Fitting a nanobody to a ChrR-like cupin

A surface that mixes methionine and phenylalanine with histidines, acids and exposed backbone poses a double problem: a binder has to cover the greasy groups without stranding the polar ones away from water. The site examined here, on a ChrR-like cupin domain-containing protein from Roseovarius, was such a surface, built from both strands and loops. All structures and binding effects below were predicted by computation, and none is an experimental result.

Target sequence: MSDPFQPTRGVTTLDRPASGTAYLNQSSVDWQETGTTGFETKPLYQSASGEMTMLMKIAPGAVSEAHAHDTVEEIYVLEGSFFDDENSYEAGDLIIRAPGAVHTAGSKSGALVLLKFSPA

Starting nanobody: EVQLVESGGGLVQPGRSLTLSCAASGFTFEDSTLGWYRQAPGKQRELVAAIYRGSTYYADSVKGRFTISRDNAKNSIYLQMNSLRPEDTALYYCARIKEYSGIYVAFYWGQGTQVTVSS

Modelled complex:
Amino acid sequence: MSDPFQPTRGVTTLDRPASGTAYLNQSSVDWQETGTTGFETKPLYQSASGEMTMLMKIAPGAVSEAHAHDTVEEIYVLEGSFFDDENSYEAGDLIIRAPGAVHTAGSKSGALVLLKFSPA
Amino acid sequence: EVQLVESGGGLVQPGRSLTLSCAASGFTFEDSTLGWYRQAPGKQRELVAAIYRGSTYYADSVKGRFTISRDNAKNSIYLQMNSLRPEDTALYYCARIKEYSGIYVAFYWGQGTQVTVSS
């Protein structure tokens, strides 16, 4: 461990530990805006290989534009519900998106989801 | 080691312009998404602008007034801020950003540079 992590205010993520276990409580991480009104995230974990784990909060009535990405996206709905241009998803649902899948996202009543992005 | 070093902040009158600069090192600059966030006292950190190659993003509150640009030869990004208003007063951070499904997530921050807009 050559350099300790030195977070600025409002940003703290785990990195992959060299050995043993690393942990954090998500309540120690501040919400940050995503560039889309009504969508906020807490990044929790990232690795040098390109993995990212985060929470996402979707405000009631928020909708994103269609987009796609080059990673596998896993979404687990913790609270509320959200929809894309094909389906509506409820708490307890797990969604897997292939790289290149085009989608929107939104929520009528609000949602909290756990997101994981993985390299293909 | 990764470094983001901001400069160009200061005290300016409303309606004036400033240019912020951010010099980056320690990572592959050309394939990185970089951007500017700002945080006013008592408020959440707000994404202001982001750039990945030729694609840009701007928050609605700054669209038409601010321009982000990049210079790959200098490993730098810039924020040209025109028509500054008192509500633009904030600490401005350069950040490394990843985009996930249209979601911008900052994962590395500079130390920030203060912009104060006051008459």
């Amino acid at each position: 461990m050559s350099d300790p992590f030195q977070p600025t205010r409002g940003v703290t993520t785990l990195d992959r530990p060299a050995s043993g276990t690393a942990y954090l409580n998500q309540s120690s991480v501040d919400w940050q805006e995503t560039g889309t009104t009504g969508f906020e995230t807490k990044p929790l974990y990232q690795s040098a290989s390109g993995e990212m784990t985060m929470l996402m909060k979707i405000a009631p009535g928020a909708v994103s534009e269609a987009h796609a990405h080059d990673t596998v996206e896993e979404i687990y709905v913790l609270e509320g519900s959200f929809f894309d241009d094909e389906n509506s998803y409820e708490a307890g649902d797990l969604i897997i998106r292939a790289p290149g899948a085009v989608h929107t996202a939104g929520s009528k009543s609000g949602a909290l989801v756990l997101l994981k992005f993985s390299p293909a | 080691e990764v470094q983001l070093v901001e400069s160009g902040g200061g005290l300016v009158q409303p309606g004036r312009s400033l240019t912020l600069s951010c010099a980056a090192s320690g990572f592959t600059f050309e394939d990185s998404t970089l951007g500017w966030y700002r945080q006013a006292p008592g408020k959440q950190r707000e994404l202001v602008a982001a750039i990945y190659r030729g694609s840009t993003y701007y928050a609605d509150s700054v669209k038409g007034r601010f321009t982000i640009s990049r210079d790959n030869a200098k490993n730098s990004i810039y924020l040209q801020m025109n028509s500054l208003r008192p509500e633009d007063t904030a600490l401005y951070y350069c950040a490394r950003i990843k985009e996930y499904s249209g979601i911008y997530v900052a994962f590395y921050w500079g130390q920030g540079t203060q912009v104060t807009v006051s008459s």

Residues were numbered sequentially along each chain, without an antibody numbering scheme. The nanobody met the target mainly through CDR3, its third binding loop. Each round made one swap in the working design, meaning the best nanobody so far, and was judged against it.

Round 1 made the swap S101->K in CDR3, where serine hydrogen-bonded to target H67, H69 and E73 and lay against H67 and F117. The change was expected to hurt binding. No reliable pose emerged, so new contacts could not be assigned, but lysine may have been too long for the space.

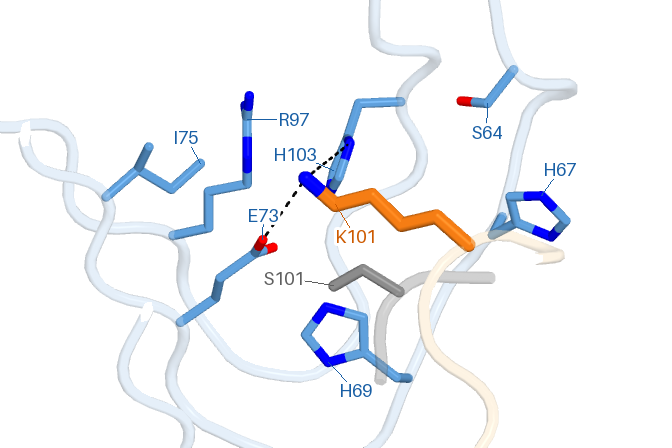
S101->K near target H67, H69 and E73, with the old side chain gray, the new one orange and target residues blue. Throughout, dashed lines are the polar contacts of just the one model drawn; the text goes by what most predictions agree on, which may be fewer bonds.

In round 2, F107->R replaced a CDR3 ring that rested on target Q46. Arginine was expected to hurt. Its placement was uncertain, and a charged group may have been a poor substitute for nonpolar packing.

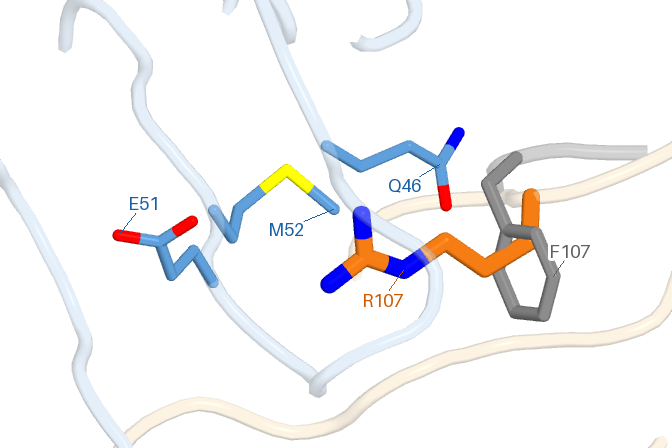
F107->R laid onto the earlier pose, beside target Q46, E51 and M52.

Next door, the binder's A106 hydrogen-bonded through its backbone to target Q32. Round 3 tried A106->S, which was expected to hurt. The complex could not be modelled with confidence. Since serine offers the same backbone groups, the added hydroxyl was the likelier cause.

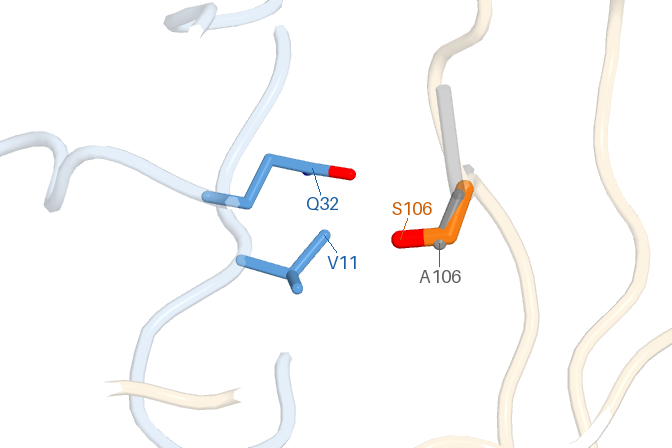
A106->S laid onto the earlier pose, beside target V11 and Q32.

Round 4 tested A106->T at that same contact with target Q32. This too was expected to hurt, and it left no dependable pose. Together the two swaps suggested little tolerance for anything larger or more polar than alanine.

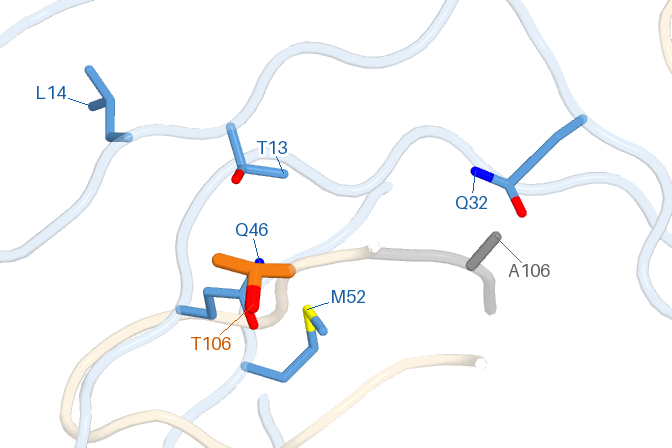
A106->T laid onto the earlier pose, near target Q32, Q46 and M52.

Round 5 returned to the ring on target Q46 with F107->I. The swap was expected to help, and it entered the working design. Isoleucine still lay against Q46 and added a backbone hydrogen bond to it, while the binder's framework residue L47 gained a backbone hydrogen bond to target E33. A smaller nonpolar side chain probably let the two chains settle closer.

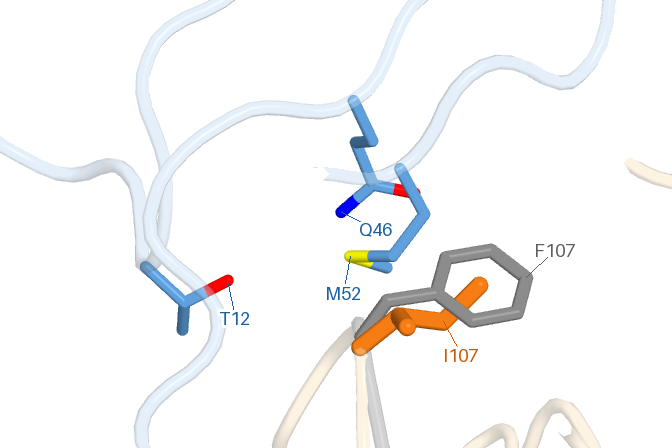
F107->I beside target T12, Q46 and M52.

The binder's Y100, also in CDR3, covered a hydrophobic patch formed by target M52, M54 and F117. Round 6 introduced Y100->T, and this was expected to hurt badly. No convincing complex resulted, presumably because threonine could not span the patch as the ring had.

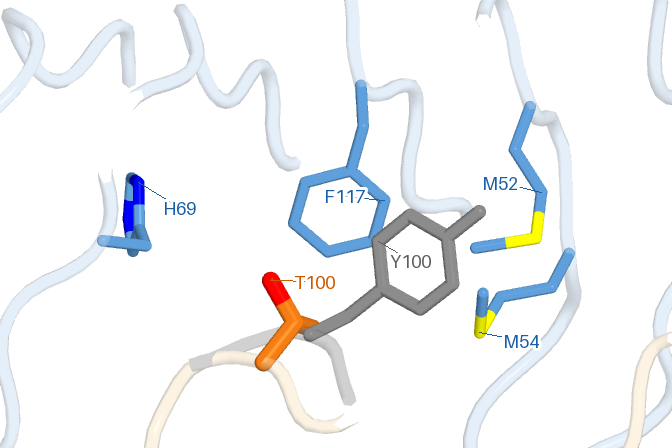
Y100->T with target M52, M54 and F117.

Round 7 made Y104->F at a CDR3 residue that leaned on target T34 and shared a backbone-to-backbone hydrogen bond with it. Predicted binding was about the same, so tyrosine stayed. Phenylalanine preserved both interactions, and the binder's S101 picked up packing against target H67. The tyrosine hydroxyl appeared dispensable.

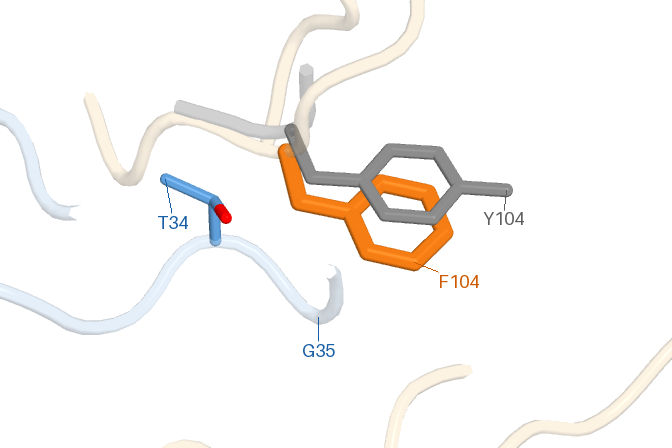
Y104->F beside target T34 and G35.

In round 8, Y100->L replaced the ring over target M52, M54 and F117. Leucine was expected to hurt, though less than threonine had. Its contacts were unresolved, but a fairly large hydrophobic side chain may have stood in for part of the ring.

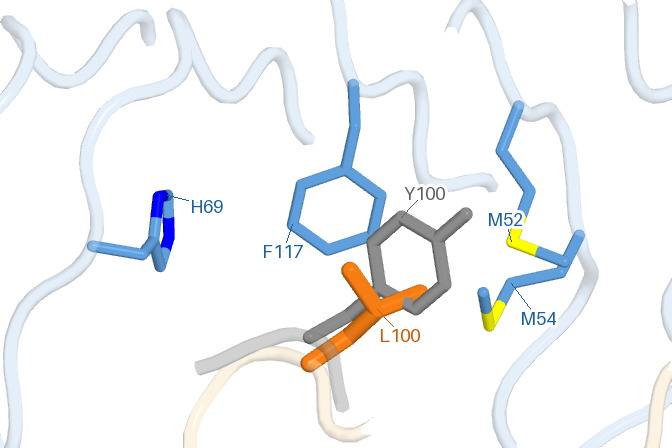
Y100->L with target M52, M54 and F117.

Round 9 lengthened a CDR3 side chain by one carbon with V105->I, where valine nestled against target T41, P43 and M54. The addition was expected to hurt. No trustworthy arrangement was found, and one plausible reading was that valine already filled the available room.

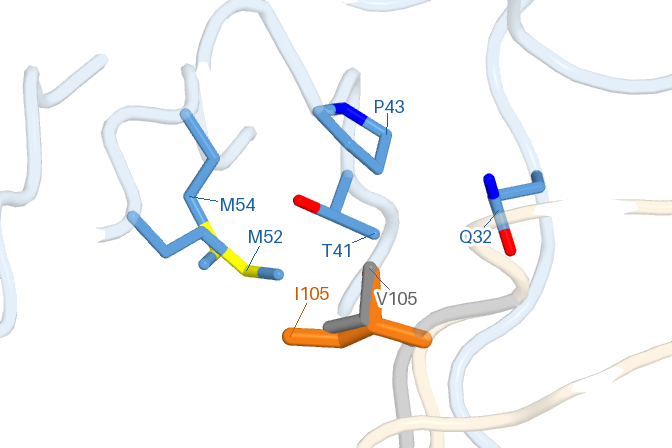
V105->I among target T41, P43 and M54.

In the working design at this stage, the binder's S101 hydrogen-bonded to target E73. Round 10 tried S101->R, a swap expected to hurt severely. The pose was uncertain. Arginine can pair with glutamate, but as with lysine, bulk probably outweighed any attraction.

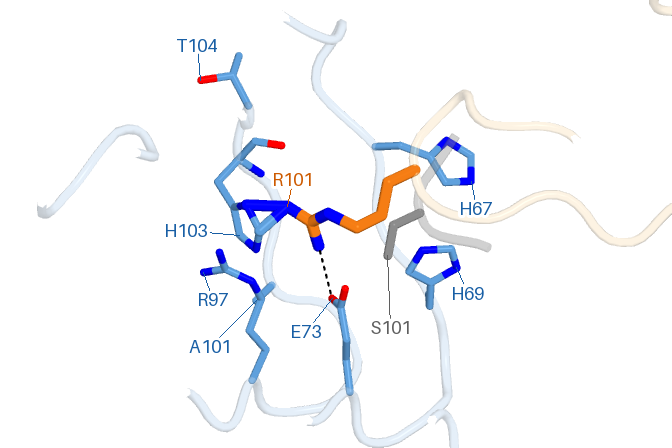
S101->R near target H67, H69, E73 and R97.

Round 11 applied I107->D to the residue that touched target Q46 and bonded to it through the backbone. Aspartate was expected to hurt, and it gave no clear binding geometry. With both charges now having fared poorly, the position seemed to prefer a nonpolar side chain.

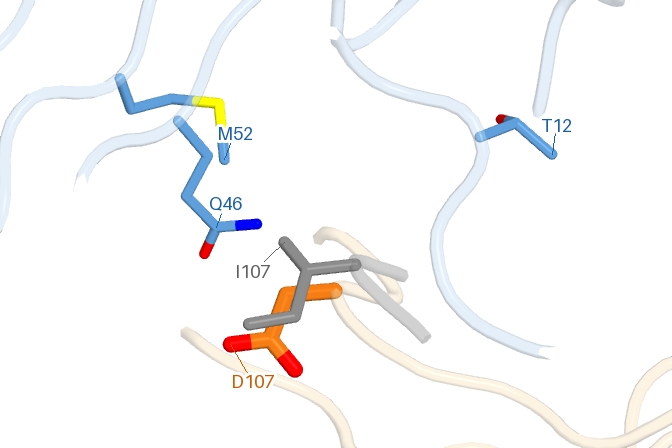
I107->D beside target T12, Q46 and M52.

Round 12 moved to CDR2 with Y57->F, where tyrosine lay on target G35 and hydrogen-bonded to its backbone. The swap was expected to make little difference and was not kept. Phenylalanine retained the packing without the hydrogen bond, which suggested that the bond contributed little.

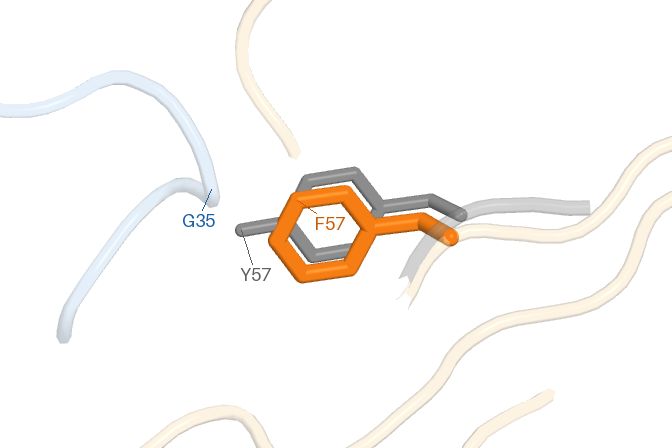
Y57->F beside target G35.

Y100->S, in round 13, revisited the contact with target M52, M54 and F117. It was expected to hurt a great deal. The nanobody could not be placed reliably, and a small polar side chain most likely left the patch uncovered.

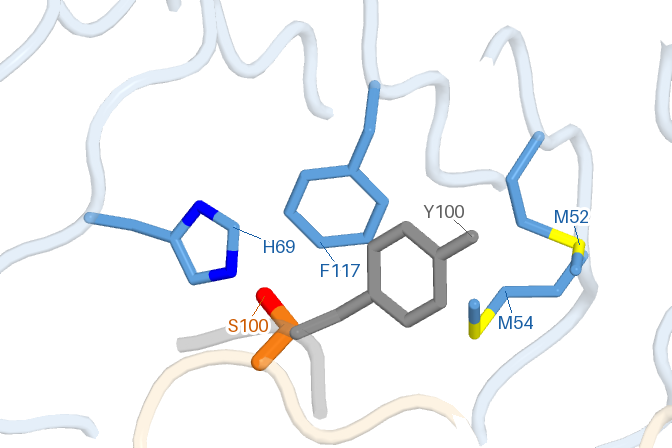
Y100->S laid onto the earlier pose, with target M52, M54 and F117.

Round 14 exchanged the serine bonded to target E73 through S101->H. Histidine was expected to hurt. Its contacts could not be established, but the result fitted the idea that larger side chains crowded the space near target H67 and H69.

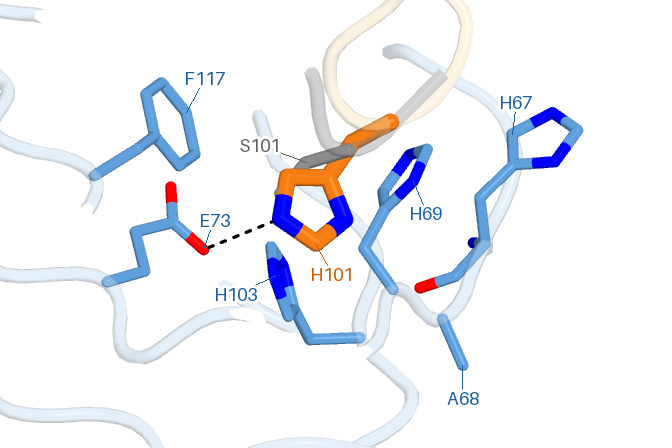
S101->H near target H67, H69 and E73.

In round 15, Y104->Q altered the residue that lay on target T34 and paired with its backbone. Little change in binding was expected, and tyrosine was retained. Glutamine only grazed T34. Elsewhere, the binder's L47 lost its bond to target E33 and its I107 lost packing on target Q46, while its I103 gained contact with target T36. These shifts did not readily explain the neutral result.

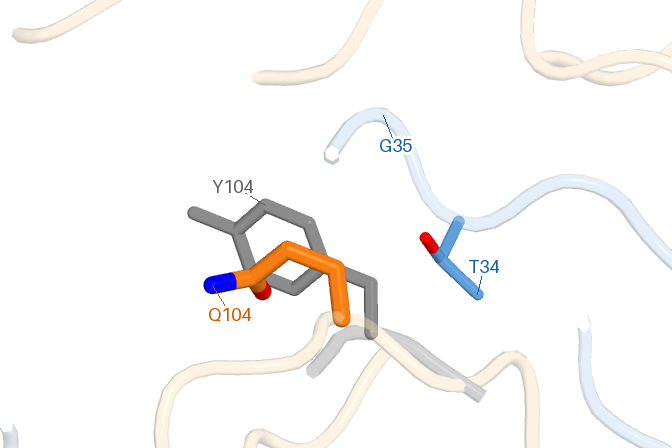
Y104->Q beside target T34 and G35.

Round 16 made S101->G, removing the side chain of the residue bonded to target E73. This was expected to help, and glycine joined I107 in the working design. It made only glancing contact with target H67, A68 and H69, so contacts alone did not account for the gain. Glycine may have relieved crowding or allowed a more comfortable turn, consistent with the cost of lysine, arginine and histidine.

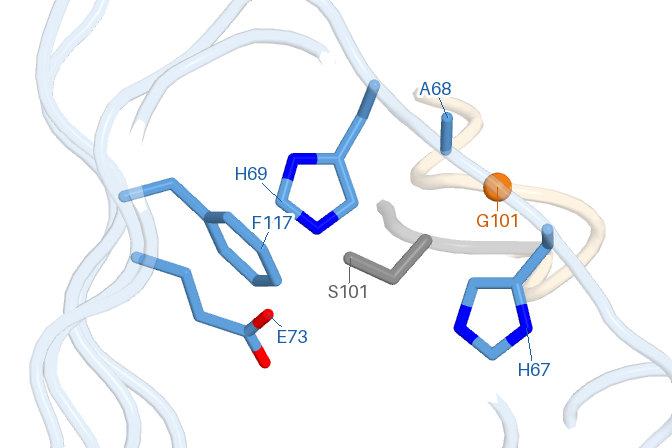
S101->G near target H67, A68, H69 and E73.

Round 17 tested Y100->V at the patch of target M52, M54 and F117. Valine was expected to hurt sharply and yielded no credible pose. Hydrophobicity without reach was apparently insufficient, since valine fared like serine and threonine while the longer leucine cost less.

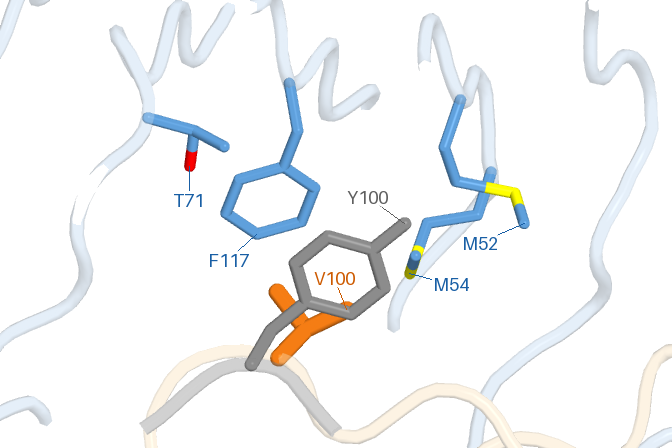
Y100->V laid onto the earlier pose, with target M52, M54 and F117.

Round 18 introduced I103->M in CDR3, where isoleucine rested against target T34. Methionine was expected to help and was carried forward. It kept the T34 contact and extended to target T36, F39 and M56, probably because its flexible, unbranched chain could reach farther along the surface. In the binder's framework, R45 gained a backbone-to-backbone hydrogen bond with target E33, although E46 came close to that same acid, a possible source of repulsion.

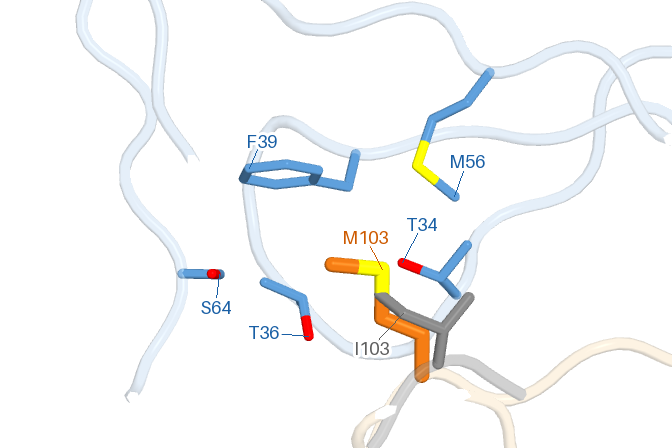
I103->M among target T34, T36, F39 and M56.

The best design overall combined F107->I, S101->G and I103->M. It was predicted to bind far better than the starting nanobody, with moderate confidence in the modelled interface.

Final nanobody: EVQLVESGGGLVQPGRSLTLSCAASGFTFEDSTLGWYRQAPGKQRELVAAIYRGSTYYADSVKGRFTISRDNAKNSIYLQMNSLRPEDTALYYCARIKEYGGMYVAIYWGQGTQVTVSS

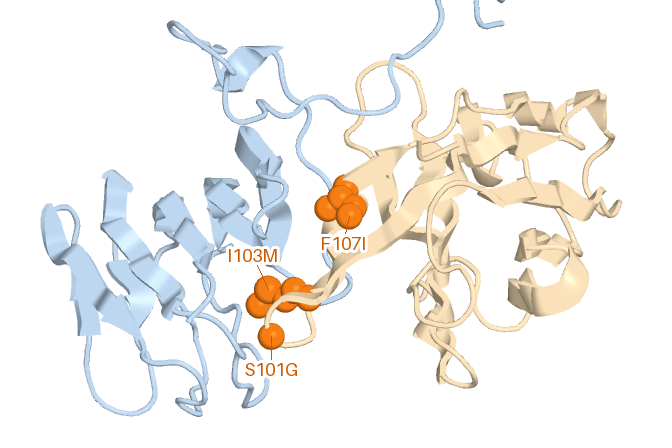
The final complex, with the target pale blue, the binder pale orange and the side chains that differ from the start as orange spheres.

Taken together, the predictions favored a CDR3 with nonpolar side chains closely matched in size to their sites. On the binder, that meant the large ring of Y100 over target M52, M54 and F117, a flexible M103 reaching target F39 and M56, a compact V105 against target T41, P43 and M54, and an aliphatic I107 on target Q46. Very small residues were favored at binder positions 101 and 106, whose backbones in the final model bonded to target H69 and Q32, respectively. The framework added backbone hydrogen bonds from R45 to target W31 and E33, from L47 to target E33, and from W109 to target G10, though no swap tested those positions.

The binder's Y57 tolerated phenylalanine, and its Y104 tolerated phenylalanine or glutamine. What the predictions disfavored in the binder was replacing the ring at 100 with a smaller side chain, adding bulk at 101, 105 or 106, and placing a charge at 107.